Researcher: A tryptophan stands out at this site, on a helix next to loops bearing methionine, arginine and tyrosine. The target is a helicase-associated domain-containing protein from Bacillus, and the design is a 64-residue minibinder.

Target sequence: MPTKDKPVSKWNTRDFQAYLKAEHERLYGVPYVPMRGWKAEAGMLGSWVGTKRKPGEYGPEVTKRFIDLCFAEYRPNPQYPGISFGWMKTYMGRNLQRAVAEIKAEAAAQQRREQQAEIGDDFY

Starting binder: SEERILEAVSALYPAIPGFLTAEQRAQFLQFEHGMDFAYKEGDSKLFAPGLRDFLEFLEDVASQ

Predicted structure:
């Protein structure tokens, strides 16, 4: 589990794997197992999140929102008690559009609050 | 051939979980889940790649 002091914007692939493992066990009560193995999962997460050398396709905030939406949507059962990022990416891809929209809306809302604060200061 | 591979996998399918570790069984279930999900949703674009991915997983396990 990444520390609560580390902002999601700075999470790397290892932070996301720790997050997936911890949340899966917390929510579903069974161990997290990456569908195609740990190494393949790191590659998929790296392409989304990015590295110091390359920006990710979606960035860490969209990636985390996507994971959270998928965990919230999935209902484990005795036949299929768990999922992984590979499964989420393949079969729950519509949550990616939703994650993008939610992060974009949050950024726009924060920008409006900052603009209103500046306008208020100007009237003193 | 792919037909021969698929025929062999189908014949051995009920026995496959018995040869897997706990982690491999959890992976097996996720591949099975994906194909079942794609079938029920009627999404043939997801089913065929899911089956190919599943066969690749089985091949990797057999090569250990």
């Amino acid at each position: 589990m990444p520390t609560k002091d580390k902002p999601v914007s700075k999470w790397n692939t290892r932070d996301f794997q720790a997050y997936l493992k911890a949340e899966h066990e917390r929510l579903y009560g069974v161990p997290y197992v990456p569908m195609r193995g740990w190494k393949a999962e790191a590659g998929m997460l790296g392409s989304w999140v990015g590295t110091k050398r390359k920006p990710g396709e979606y960035g860490p905030e969209v990636t985390k929102r996507f994971i959270d939406l998928c965990f919230a949507e999935y209902r484990p059962n005795p036949q299929y008690p768990g999922i992984s990022f590979g499964w989420m990416k393949t079969y729950m891809g519509r949550n990616l559009q939703r994650a993008v929209a939610e992060i974009k809306a949050e950024a726009a809302a924060q920008q409006r609050r900052e603009q209103q604060a500046e306008i208020g200061d100007d009237f003193y | 051939s792919e037909e021969r591979i698929l025929e062999a996998v189908s014949a051995l399918y009920p026995a496959i979980p018995g040869f897997l570790t706990a982690e491999q069984r959890a992976q097996f279930l996720q591949f099975e889940h994906g194909m079942d999900f794609a079938y029920k949703e009627g999404d043939s674009k997801l089913f065929a790649p899911g089956l190919r991915d599943f066969l690749e997983f089985l091949e990797d396990v057999a090569s250990q």

How do they meet?

Modeller: All structures and binding effects here are predicted by computation, not measured in a laboratory. The tryptophan is target W87. Binder helix 2 lies across it, reaching target V33, M35, Y80 and Y91, while helix 3 meets target Y91 and R36. Each trial is compared with its parent, the best design so far.

Researcher: What does D53Y do in helix 3?

Modeller: It gives a predicted loss. Binder D53 forms a salt bridge with target R36, whereas tyrosine rests against target M35 and R36. That packing probably fails to repay the lost charge pairing.

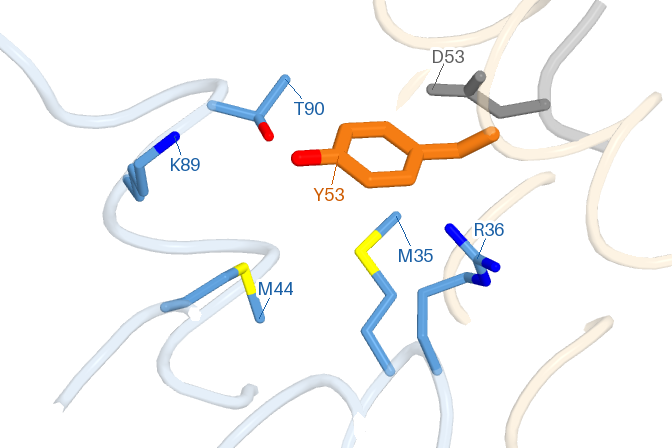
D53Y near target M35 and R36, with the old side chain gray, the new one orange and target residues blue. Each close-up shows one of several predicted models, with close polar atoms joined by dashes; only those that persist from model to model count as bonds in the text.

Researcher: And Q27L, in helix 2?

Modeller: It is a far poorer predicted binder. Binder Q27 touches target V33 and M35 and hydrogen-bonds to the backbone of target P34 and M35. Leucine keeps the packing, but its side chain cannot hydrogen-bond, suggesting that this loop needs a polar partner.

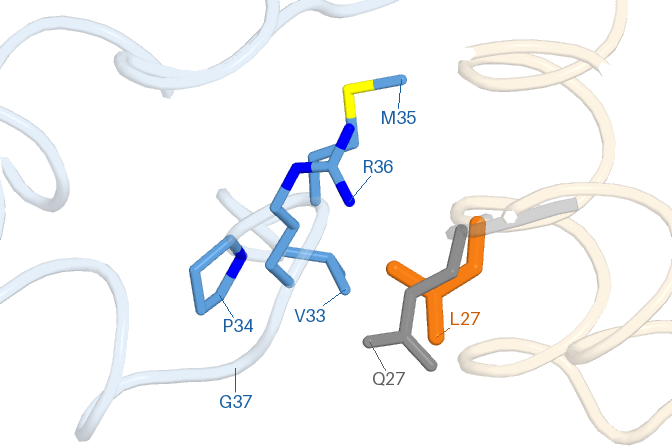
Q27L beside target V33, P34 and M35.

Researcher: What about its neighbour, with A26F?

Modeller: The predicted effect is negative. Alanine and phenylalanine both contact target V33, so the ring finds no new partner. The contacts do not otherwise explain the loss.

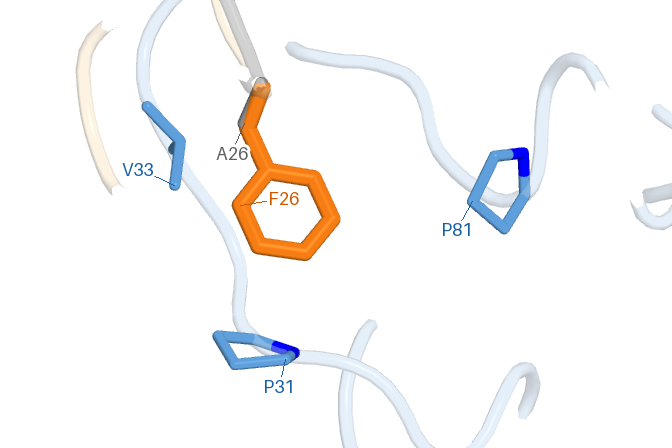
A26F with target P31, V33 and P81.

Researcher: How does E23D/D36E/G50E fare?

Modeller: It is predicted to be very damaging. In the parent, these positions on helices 2 and 3 only graze target V33, Y80 and Y91, respectively. The variant cannot be placed reliably, and no single mutation can be blamed.

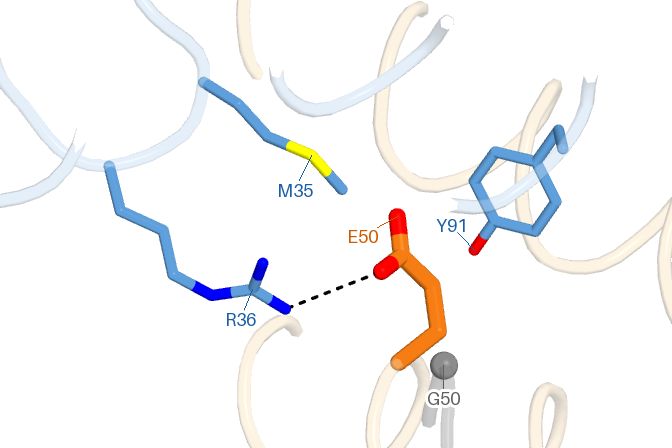
G50E with target M35, R36 and Y91.

Researcher: What happens with Q27W?

Modeller: A large predicted loss. Tryptophan lies against target M35 and R36 but gives up glutamine's bonds to the loop backbone. As with leucine, hydrophobic contact seems a poor substitute.

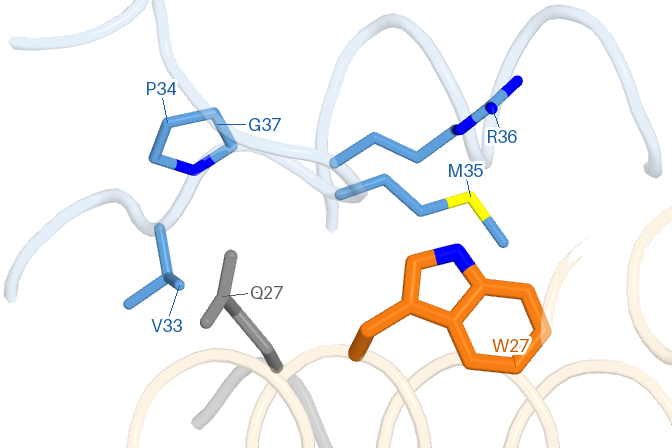
Q27W beside target P34, M35 and R36.

Researcher: And F31L/E32D/F37M, all in helix 2?

Modeller: The predicted effect is strongly negative. Binder F31 originally contacts target M35, binder E32 meets target Y80, and binder F37 sits against target W87 and Y91. The variant has no dependable pose to show which change hurts.

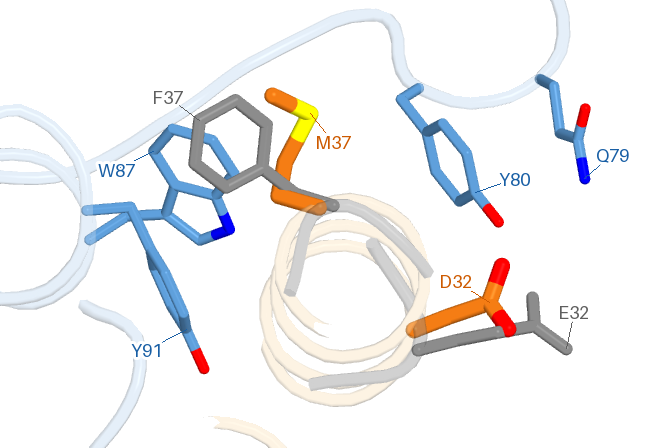
E32D/F37M overlaid on the parent's pose, with target Q79, Y80, W87 and Y91.

Researcher: What comes of E23K/H33F/F37W?

Modeller: It is a much poorer predicted binder. Binder position 23 still only skims target V33. Binder F33 keeps histidine's contacts with target Y74, Y80 and W87 and adds I83. Binder W37 touches target E73, W87 and M92 and hydrogen-bonds to the Y91 backbone. Added contacts evidently guarantee nothing, and they leave this loss unexplained.

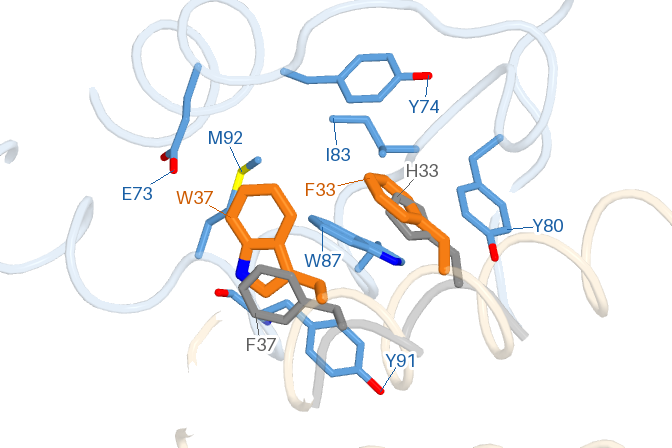
H33F/F37W among target Y74, Y80, W87 and Y91.

Researcher: What does H33G do?

Modeller: It brings a predicted gain and becomes the parent. Glycine gives up histidine's packing against target Y74, Y80 and W87, only brushing the latter two. Meanwhile, binder E32 gains hydrogen bonds to target Q79 and Y80, and binder Q30 reaches target G82, though binder Q27 loses its bond to target M35. Removing the side chain may let helix 2 settle closer to the loop around target Y80.

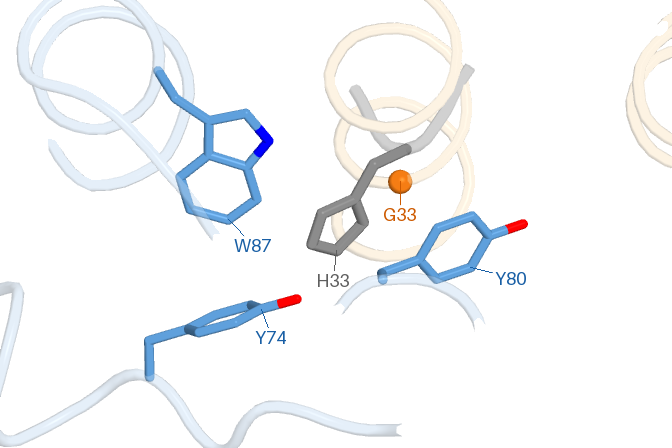
H33G with target Y74, Y80 and W87.

Researcher: And G34V, next along the helix?

Modeller: That is predicted to be highly damaging. Glycine hardly meets target W87 and Y91, while valine presses on both and on target M35. The hydrogen bond from binder Q30's backbone to target W87 disappears, as does that from binder E32 to target Q79. The branched side chain probably wedges the helix out of position.

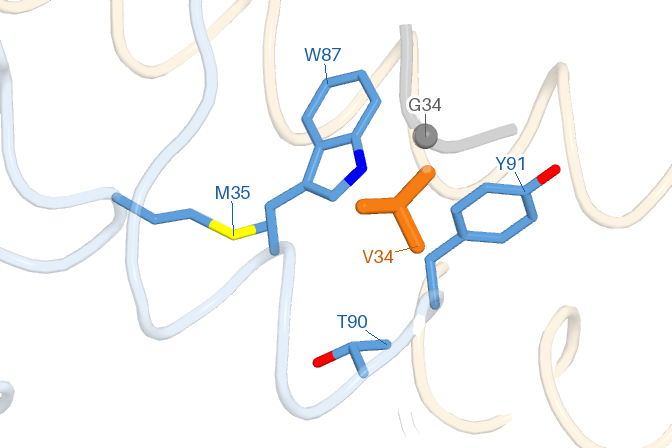
G34V near target M35, W87 and Y91.

Researcher: How about A38M?

Modeller: The predicted loss is large. Binder A38 sits against target Y91, and with methionine the binding arrangement becomes uncertain. There may be too little room for a long side chain.

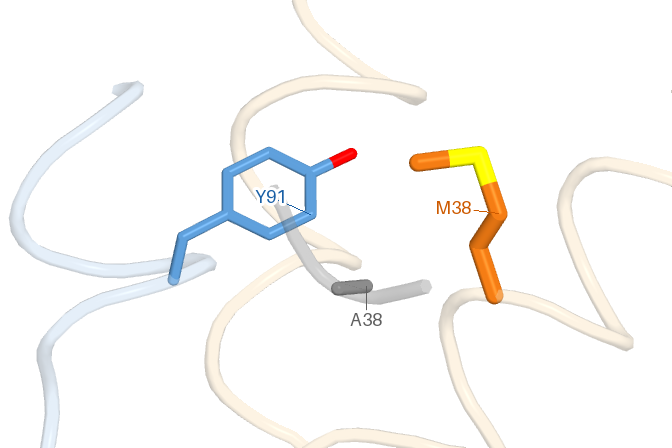
A38M overlaid on the parent's pose, beside target Y91.

Researcher: What does P49Y do in helix 3?

Modeller: It is predicted to be advantageous and is carried forward. Proline has no consistent target contact, whereas tyrosine reaches target T90. Binder F37 and A38 lose contact with target M92 and Y91, respectively. The gain could reflect the new contact, the removal of a helix-straining proline, or both.

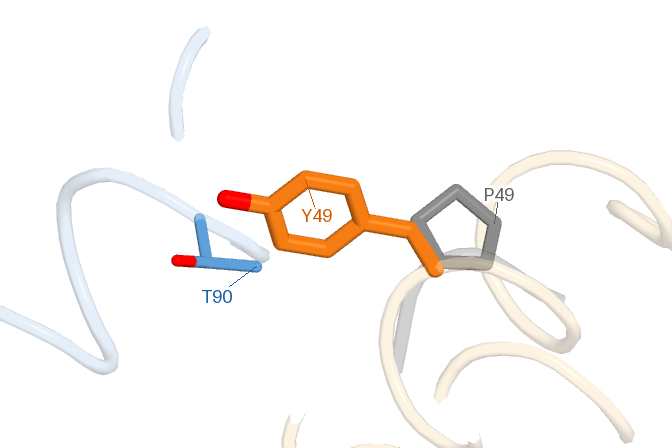
P49Y beside target T90.

Researcher: And F57W, farther along?

Modeller: It is predicted to be tolerated, with no clear change, so the parent stays. Unlike phenylalanine, tryptophan holds contact with target R36, which also gains a salt bridge to binder D60 and a hydrogen bond to binder D53's backbone. Binder Q30 loses contact with target G82, perhaps offsetting these additions.

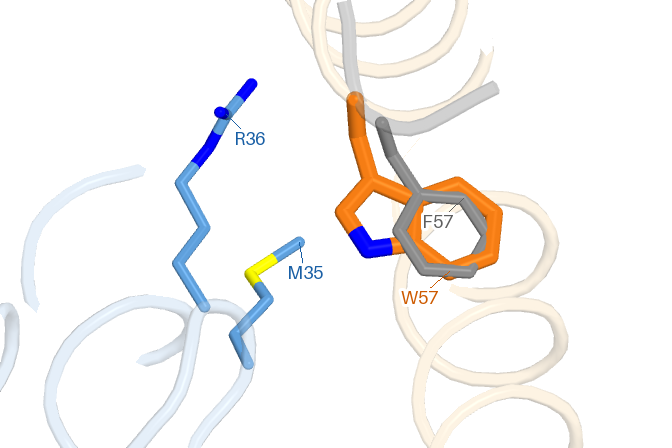
F57W near target M35 and R36.

Researcher: What about Q27D/D36G/F37A?

Modeller: This is a far poorer predicted binder, with no trustworthy pose. In the parent, binder Q27 bonds to the backbone of target P34, binder D36 meets target Y80, and binder F37 covers target W87 and Y91. Shortening all three plausibly removes too much support, but their effects cannot be separated.

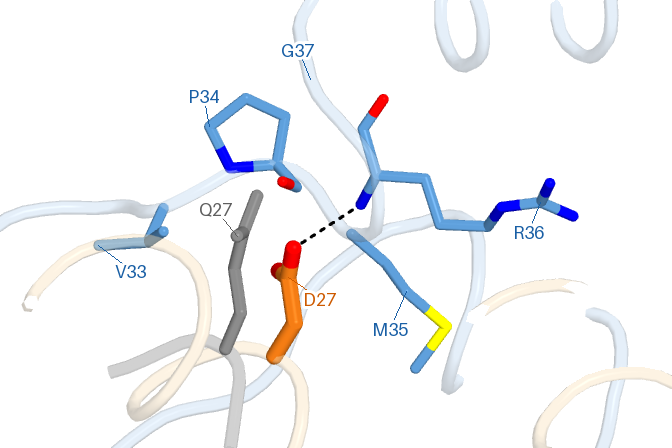
Q27D beside target V33, P34 and M35.

Researcher: How does Q30S turn out?

Modeller: It causes a large predicted loss. From helix 2, binder Q30 hydrogen-bonds to the backbones of target V33 and S84 and to the S84 side chain, while nestling against target M35, G82 and I83. The variant's placement is uncertain, but serine is probably too short to bridge the two loops.

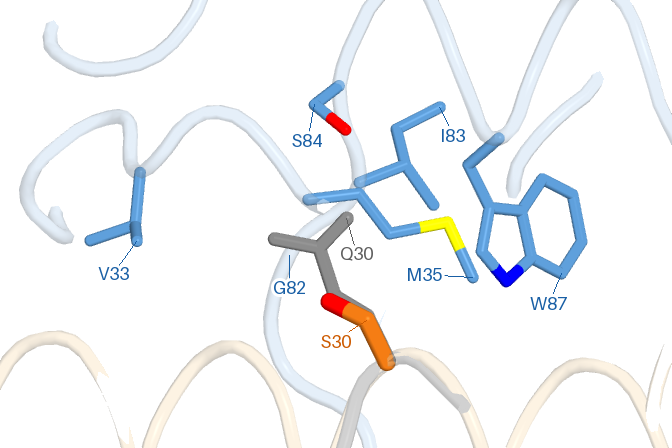
Q30S overlaid on the parent's pose, with target V33, I83, S84 and W87.

Researcher: And F31M?

Modeller: The predicted effect is sharply negative. Methionine keeps phenylalanine's contact with target M35 and also touches R36, but binder Q30 loses its contact with target G82 and its bond to the target S84 backbone. The rigid ring may help keep its neighbour seated.

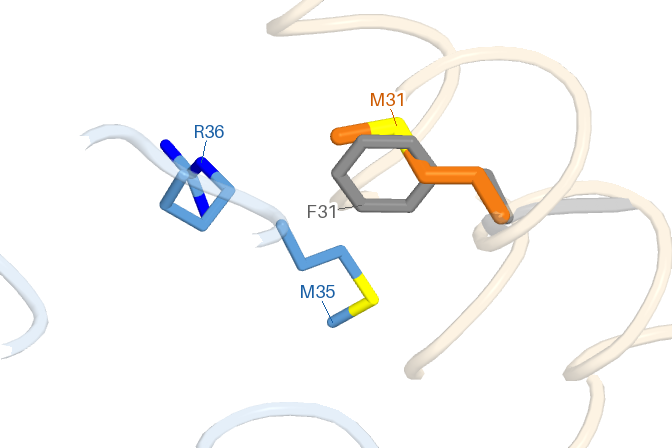
F31M with target M35 and R36.

Researcher: What happens with P17A/F37K/Y49K?

Modeller: It is a better predicted binder and becomes the parent. Binder position 17, in helix 1, has no stable target contact before or after. Binder K37 still lies against target W87 but trades packing on target Y91 for a hydrogen bond to its backbone. Binder K49 preserves the contact with target T90. Lysine's nonpolar stem and charged tip may suit these spots, though no one mutation can be credited.

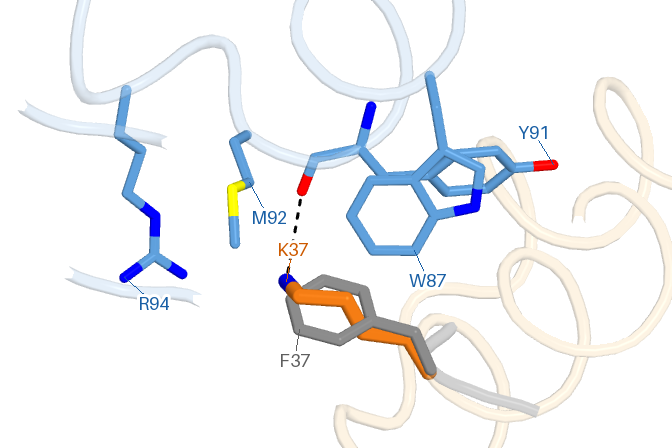
F37K near target W87, Y91 and M92.

Researcher: Which design is best overall?

Modeller: The one carrying P17A/H33G/F37K/P49K, a large predicted gain over the start, with a confidently modelled interface.

Final binder: SEERILEAVSALYPAIAGFLTAEQRAQFLQFEGGMDKAYKEGDSKLFAKGLRDFLEFLEDVASQ

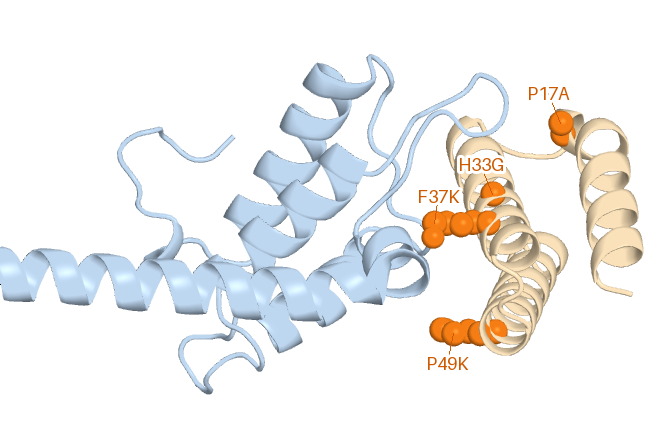
The final complex, with the target pale blue, the binder pale orange and side chains that differ from the start as orange spheres.

Researcher: What does this target want from a binder?

Modeller: The predictions favor glutamines at binder positions 27 and 30, hydrogen-bonding to target loop backbones, with binder F31 against target M35. They favor small binder residues nearby: glycine at 33 and 34, and alanine at 26 and 38. Binder E32 supplies hydrogen bonds to target Q79 and Y80, while acidic binder D53 and E56 pair with target R36. Lysines at binder 37 and 49 appear to suit target W87 and T90, though they are assessed only in combination.

The predictions argue against trading the polar contacts of binder Q27 or D53 for hydrophobic bulk, shortening binder Q30, or crowding helix 2 where it passes target W87.